Side-chain replacements in a minibinder against glutaredoxin

The starting design is a helical minibinder modelled against a glutaredoxin from Xanthomonadales, resting its first and third helices on the target's strands and neighbouring helices.

Target: MDVVDEIKAIVAAHPIVLFMKGTPEFPTCGFSDRAVKALEAAGAVFHPVNVLADPRIRAGLPHYSNWPTFPQLFLLGEFIGGCDIVEDLHAAGELKRMAAEVAGADS

Starting binder: PLLAYLSPEAQFLFLFRIFLRILEKLASPETVRRFRRKFRRKLREMRRRLAAGEDAREVLQYYRQKANEEYRRIRQEVRAQ

Modelled complex:
């Protein structure tokens, strides 16, 4: 299976996807940790993907999203941004609002 | 619903609205107006490239990157104030 097809399937299957280094319980990168904390503080239900556990996804995702770093947040299949975007969305109250909207949809 | 089923223009406009909502709460009205002007220019460029027959996925990916770069630049300006 082509890694691009795998990435497409993942972001299509979940309203909110966070590609990160480590897991929400044990993040290995400060930026990934900050993104997880913002999502959790917003009450967002999200699907984490640990790119350290899948070198093909780690290598392929920057080409798919055209974004070189981690974490990477996808909302409704669309790449939104990295850690700084996630934190800005949280600070603006938009992360909580968006998470509530997608939780109300039949995901 | 999944945004991947929307036209490239609609997907780009979705990203613009996300960034705009953030900036309207965190930046000055002048900064917001500047972001809107630069975004509209990018949208016109994108439309011309799509009309010229360029690959929709490649064009969308290019303009997503440009929008993210512009947002980050403005974000740094806001922090510097």
């Amino acid at each position: 299976m082509d890694v691009v097809d795998e990435i497409k399937a993942i972001v299509a299957a979940h309203p909110i996807v966070l590609f990160m280094k480590g897991t929400p319980e044990f993040p290995t990168c400060g930026f990934s940790d900050r993104a997880v904390k913002a999502l959790e503080a917003a009450g967002a239900v999200f699907h984490p993907v640990n790119v350290l556990a899948d070198p093909r996804i780690r290598a392929g995702l920057p080409h798919y999203s055209n974004w070189p770093t981690f974490p990477q947040l996808f909302l409704l299949g669309e790449f939104i941004g990295g850690c700084d975007i996630v934190e800005d969305l949280h600070a603006a109250g938009e992360l909580k609002r968006m998470a509530a909207e997608v939780a109300g949809a039949d995901s | 619903p999944l945004l991947a089923y929307l036209s490239p223009e609609a997907q780009f406009l979705f990203l613009f609205r996300i960034f705009l909502r953030i900036l309207e709460k965190l930046a000055s009205p002048e900064t917001v107006r500047r972001f809107r002007r630069k975004f509209r220019r990018k949208l016109r460029e994108m439309r011309r490239r799509l009309a010229a027959g360029e690959d929709a996925r490649e064009v969308l990916q290019y303009y997503r990157q440009k929008a993210n770069e512009e947002y980050r630049r403005i974000r740094q300006e806001v922090r510097a104030q």

In the binder's first helix, F14, L15, I18 and F19 cover a hydrophobic patch formed by target L75, I80, I85 and L89. Its third helix runs past target W67 and offers arginines to target E78, D84 and D88, while its N-terminal loop lies against target L76.

Every structure and outcome here is computed by a structure prediction model, and none is measured. Each mutant is built on and compared with the reference, meaning the best design so far. Replacements are always in the binder.

The first mutant changes R to Q at position 64, in the third helix, where the arginine forms a salt bridge with target E78. It underperforms in silico, and the model cannot place it with confidence. Neutral glutamine probably leaves the target's acid without a charged partner.

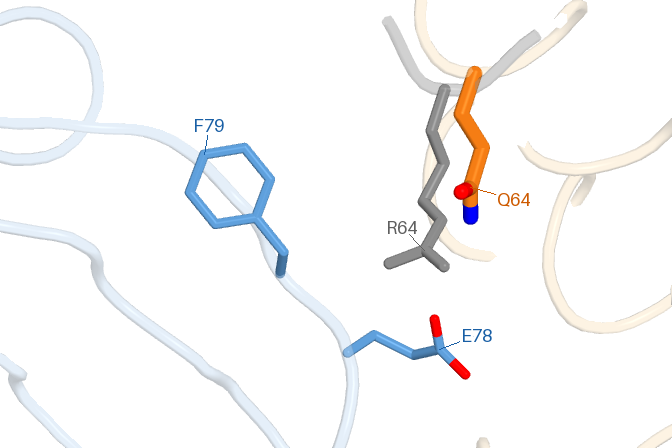
R to Q at position 64 near target E78 and F79, with the old side chain gray, the new one orange and target residues blue. In every panel, a dashed line is a polar contact in that particular model; the text follows the consensus of the predictions, so the two can differ.

Next comes K to Y at position 25, a first-helix lysine that lies against target A92 and hydrogen-bonds to its backbone. The result is a predicted loss, with no reliable docking. A rigid ring may fit this spot less well than a flexible chain.

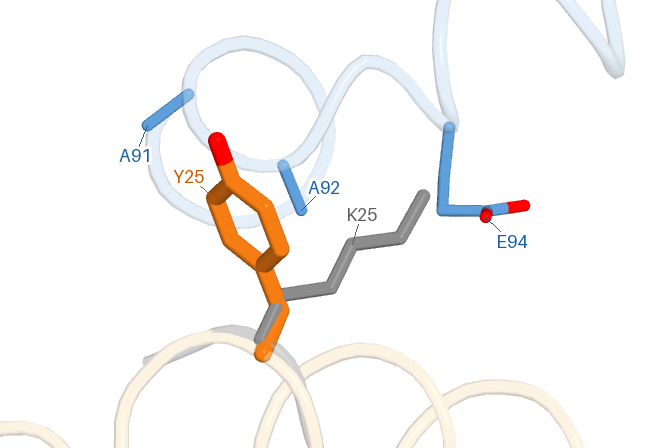
K to Y at position 25, laid onto the earlier pose, with target A91, A92 and E94.

R to P at position 21 replaces an arginine that pairs with target E94, close to the like-charged target R97. This mutant comes out behind in the prediction, its placement uncertain. Proline cannot form the salt bridge and likely disturbs the helix.

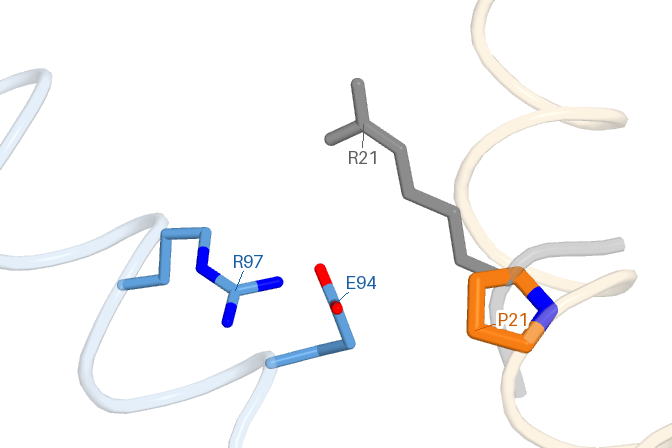
R to P at position 21, with target E94 and R97.

One residue along, I to T at position 22 alters a side chain touching target D88 and L89. The predicted gain is large, and this becomes the reference. Threonine keeps both contacts and adds target A92, which binder L26 now also reaches. A smaller, more polar residue plausibly suits a site beside an aspartate and lets the helix settle closer.

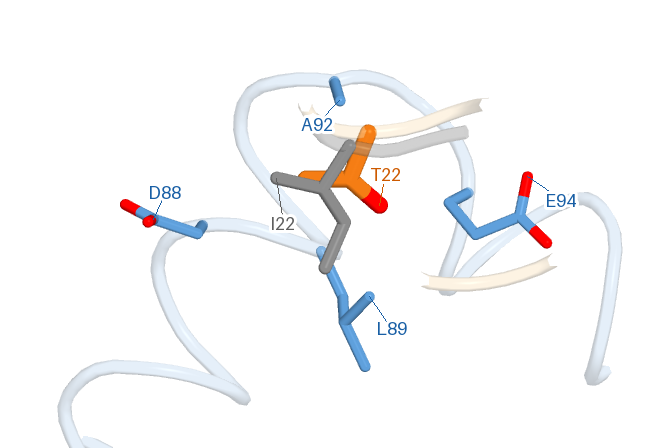
I to T at position 22, with target D88, L89, A92 and E94.

A double mutant combines L to G at position 3, which rests on target L76 and E78, with K to P at position 25, beside target A92. It falls far behind in the prediction and has no dependable pose. Lost loop packing or a distorted helix could each be responsible.

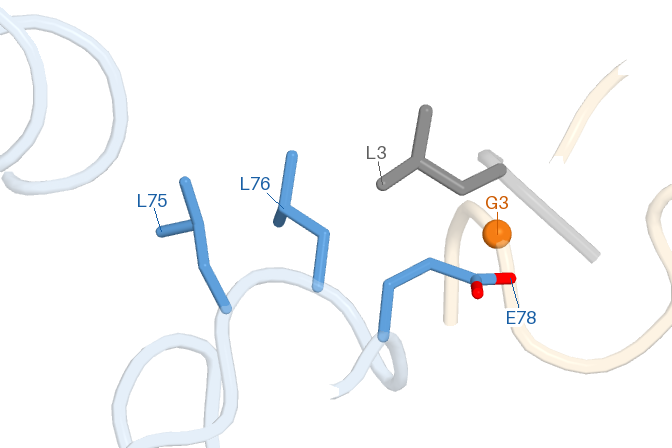
L to G at position 3, with target L75, L76 and E78.

In the third helix, N to S at position 68 shortens a residue that touches target W67 and hydrogen-bonds to the backbone of target I80. The mutant badly underperforms in silico, and the model settles on no clear arrangement. Serine may be too short to reach the strand.

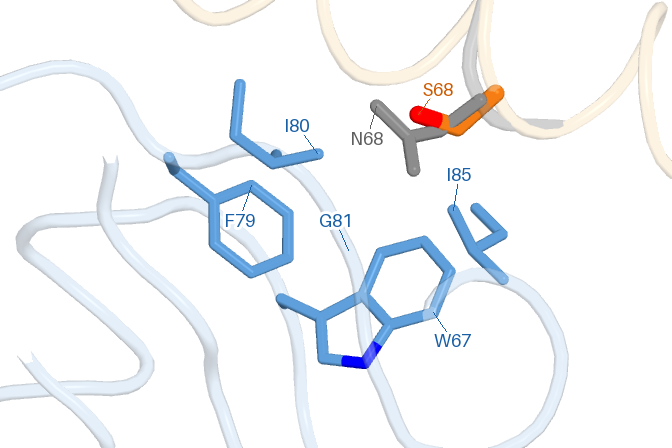
N to S at position 68, with target W67, F79, I80, G81 and I85.

L to K at position 3 revisits the leucine against target L76 and E78. A predicted loss follows. The lysine only grazes target L76, although binder L2 picks up target P15. Hydrophobic packing seems more useful here than a positive charge.

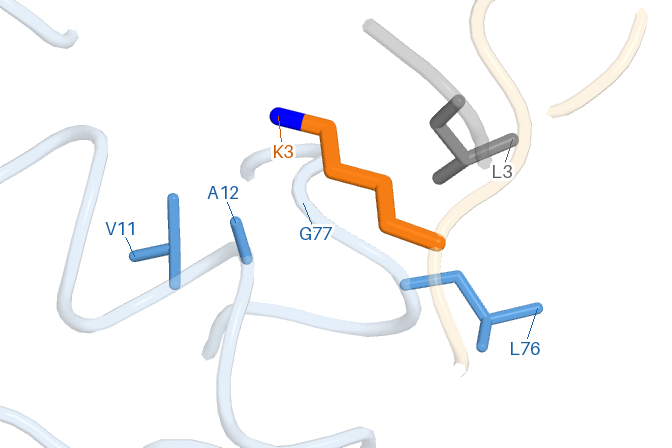
L to K at position 3, with the old binder laid onto the new pose, near target V11, A12, L76 and G77.

The next mutant pairs L to Y at position 15, which covers target I80, with R to K at position 21, the partner of target E94. It comes out far behind in the prediction, without a trustworthy complex. Tyrosine might crowd the patch, or lysine might make a poorer salt bridge; the two effects cannot be separated.

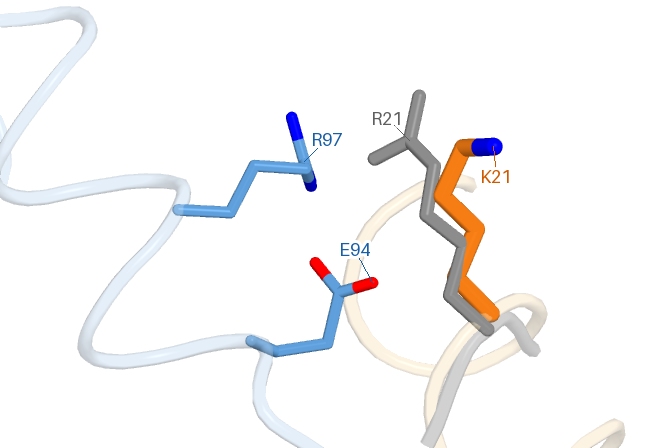
R to K at position 21, with target E94 and R97.

P to L at position 1, touching target L76, arrives with K to M at position 25, touching target A92. The predicted loss is large and the docking unresolved. Methionine keeps lysine's slender shape but drops its charge, which may matter, though the leucine could also contribute.

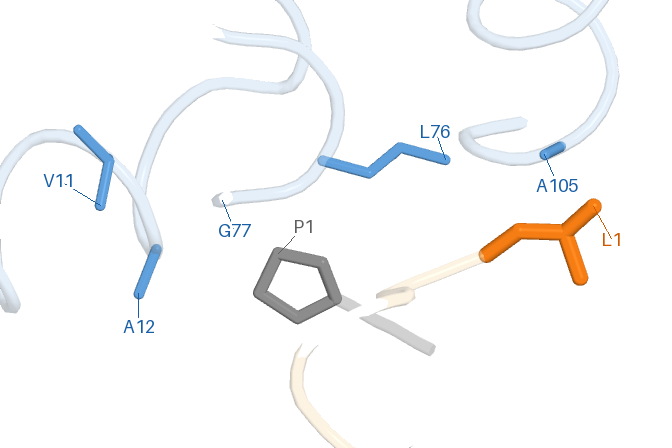
P to L at position 1, laid onto the earlier pose, with target V11, A12, L76, G77 and A105.

Another mutant carries P to F at position 1, again beside target L76, and E to Q at position 69, which just brushes target W67. It comes out about level in the prediction, and the reference stays. Phenylalanine touches target P15 as well as L76, while glutamine has no lasting contact. Both positions appear peripheral.

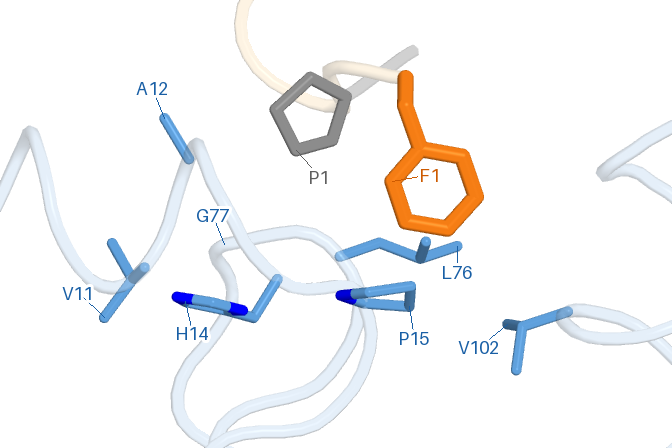
P to F at position 1, with target V11, A12, H14, P15, L76, G77 and V102.

F to Y at position 14, against target L75, is combined with Y to R at position 71, which lies on target I85 and hydrogen-bonds to target D88. The pair underperforms heavily in silico and cannot be placed reliably. Either a hydroxyl in a hydrophobic site or the loss of the ring over target I85 could explain it.

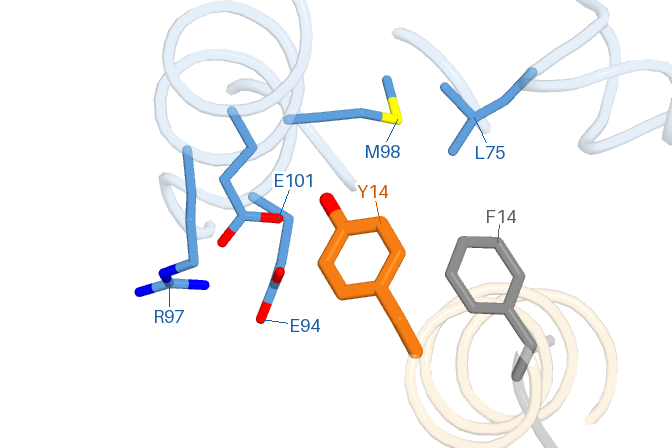
F to Y at position 14, with target L75, E94, R97, M98 and E101.

E to A at position 69, at the fringe of target W67, then accompanies Y to F at position 71, the hydrogen-bond partner of target D88. This brings a large predicted loss and an uncertain pose. Since position 69 makes little contact, the missing tyrosine hydroxyl is the likelier cause, though it is not tested alone.

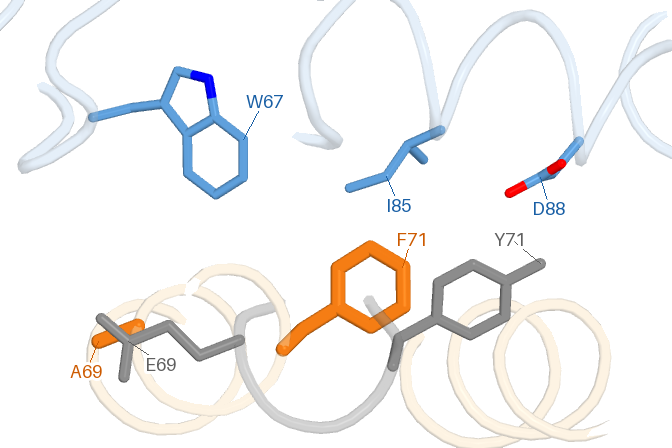
Y to F at position 71 and E to A at position 69, with target W67, I85 and D88.

R to N at position 72 and R to M at position 79 replace arginines that form salt bridges with target D84 and D88 respectively; R72 also lies against target W67 and I85. The mutant lands far behind in the prediction. Asparagine only skims those hydrophobic residues, and methionine makes no consistent contact. Removing positive charge opposite the acidic target helix is the probable cost.

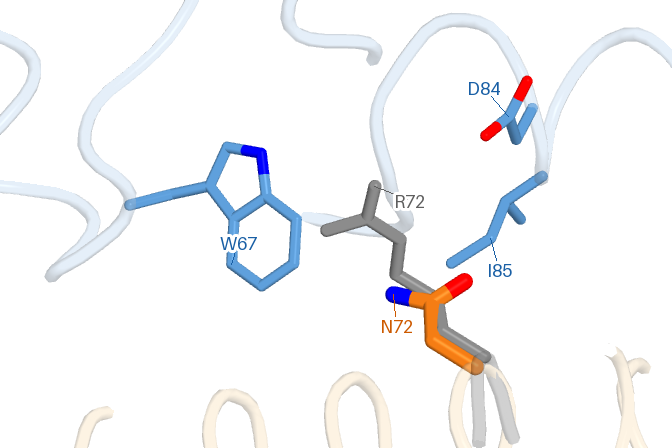
R to N at position 72, with target W67, D84 and I85.

L to R at position 6, a loop residue with no regular target contact, comes with N to R at position 68, which meets target W67 and the backbone of target I80. This mutant strongly outperforms the reference in silico and takes its place, keeping both replacements. R6 stays off the target, whereas R68 lies against target W67 and F79 and hydrogen-bonds to the F79 backbone. The reach of R68 is the likelier explanation, but an indirect effect of R6 remains possible.

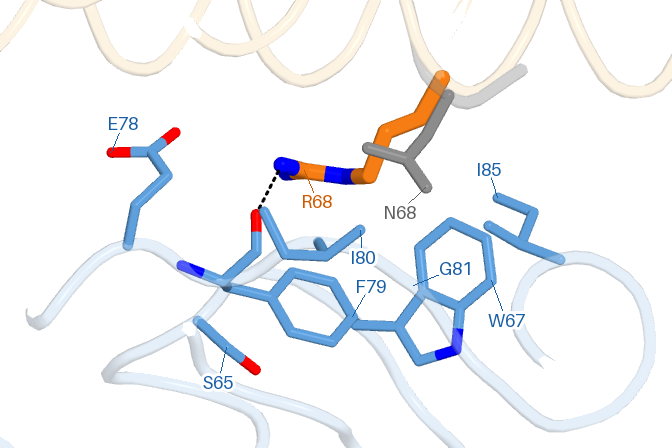
N to R at position 68, with target S65, W67, E78, F79, I80, G81 and I85.

K to G at position 25, next to target A92, is joined by R to E at position 72, the partner of target D84. The prediction puts this mutant far behind. Glycine hardly reaches target A92, glutamate loses touch with the target, and the salt bridge from binder R21 to target E94 disappears. Repulsion from target D84 and a loosened first helix may both contribute.

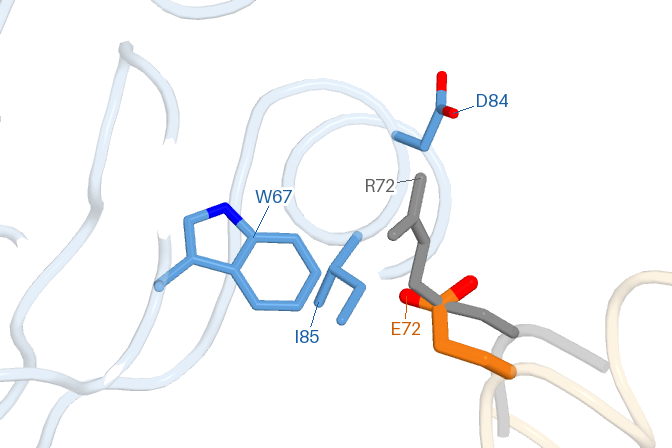
R to E at position 72, with target W67, D84 and I85.

Q to S at position 65 trims a glutamine that only lightly touches target S65, N66 and W67. The outcome is a large predicted loss, with no convincing docking. Such faint contacts do not explain a change this big.

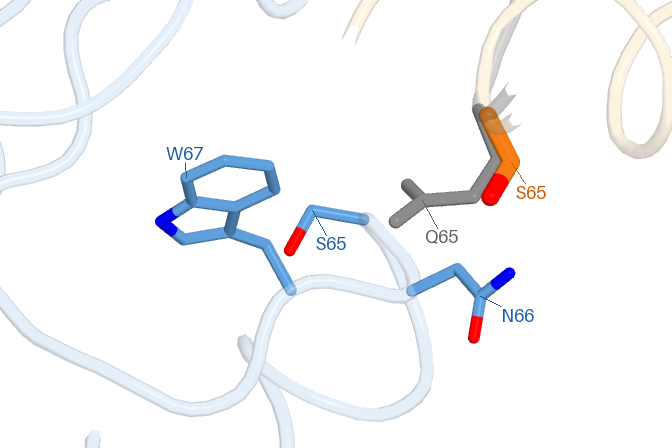
Q to S at position 65, laid onto the earlier pose, with target S65, N66 and W67.

K to P at position 25 is now tried alone, at the contact with target A92. It underperforms by a wide margin in silico, and its position on the target is unclear. Proline probably disrupts the helix, although losses in every mutant lacking this lysine suggest the side chain itself also matters.

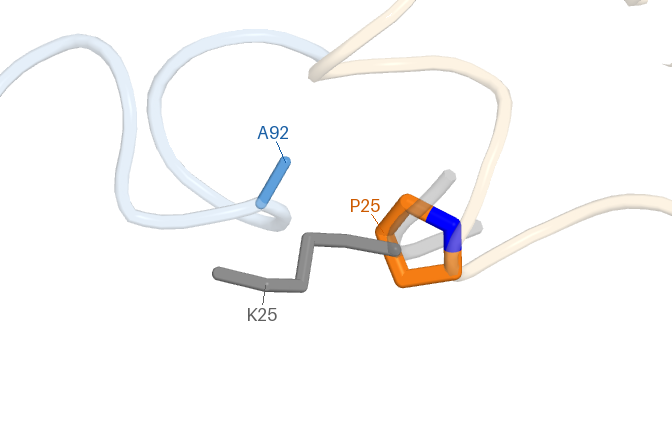
K to P at position 25, with target A92.

Q to R at position 11, a first-helix residue with no stable contact, is paired with R to Q at position 64, the salt-bridge partner of target E78. The mutant comes out ahead in the prediction and becomes the reference, with both replacements retained. R11 takes over the salt bridge, Q64 hydrogen-bonds to the same glutamate, and binder R68 now touches target I85. The position 64 replacement alone gave a predicted loss in the starting design, so it may be acceptable only when another residue supplies the charge.

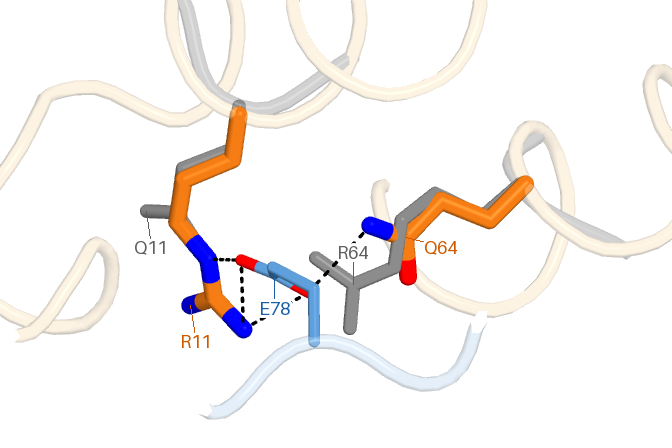
R to Q at position 64 and Q to R at position 11, with target E78.

R to E at position 68 reverses the charge of a residue touching target W67, F79 and I85. The predicted loss is large. Glutamate keeps contact with target F79 alone and loses the backbone hydrogen bond. It cannot donate that bond as arginine or asparagine can, and this acidic surface probably repels it.

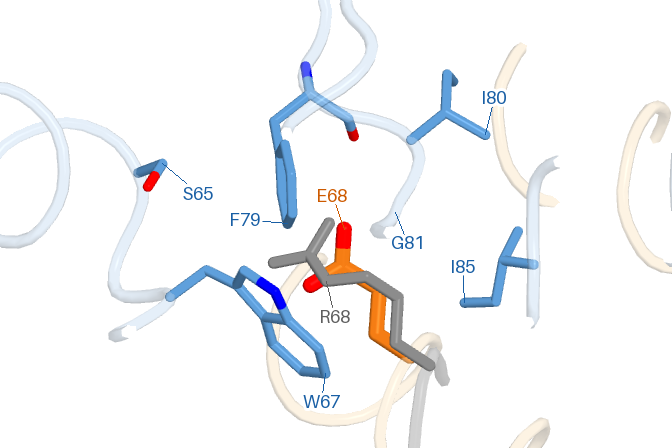
R to E at position 68, with target S65, W67, F79, I80, G81 and I85.

The best design overall therefore carries L to R at position 6, Q to R at position 11, I to T at position 22, R to Q at position 64 and N to R at position 68. It comes out far ahead of the start in the prediction, with a confidently modelled interface.

Final binder: PLLAYRSPEARFLFLFRIFLRTLEKLASPETVRRFRRKFRRKLREMRRRLAAGEDAREVLQYYQQKAREEYRRIRQEVRAQ

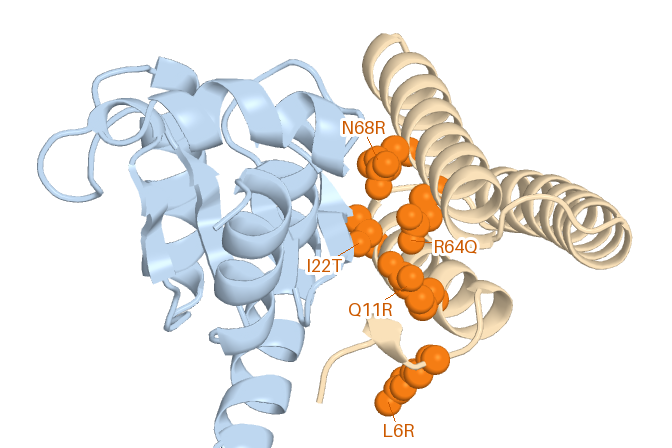
The whole final complex, with the target pale blue, the binder pale orange and side chains that differ from the start as orange spheres.

Against this target, the predictions favor a hydrophobic centre ringed by positive charge. Binder L3, F14, L15, I18 and F19 cover target L75, L76, I80, I85 and L89. Arginines at binder positions 11, 21, 72 and 75 pair with target E78, E94, D84 and D88 respectively. Position 68 favors a long hydrogen-bond donor that reaches the target strand, and position 22 favors threonine over the bulkier isoleucine. K25, Q65 and Y71 are best kept, although the evidence for Y71 comes only from double mutants. The predictions disfavor acidic or shortened side chains at positions 68 and 72, proline in the first helix, lysine at position 3, and leaving target E78 without a positive partner.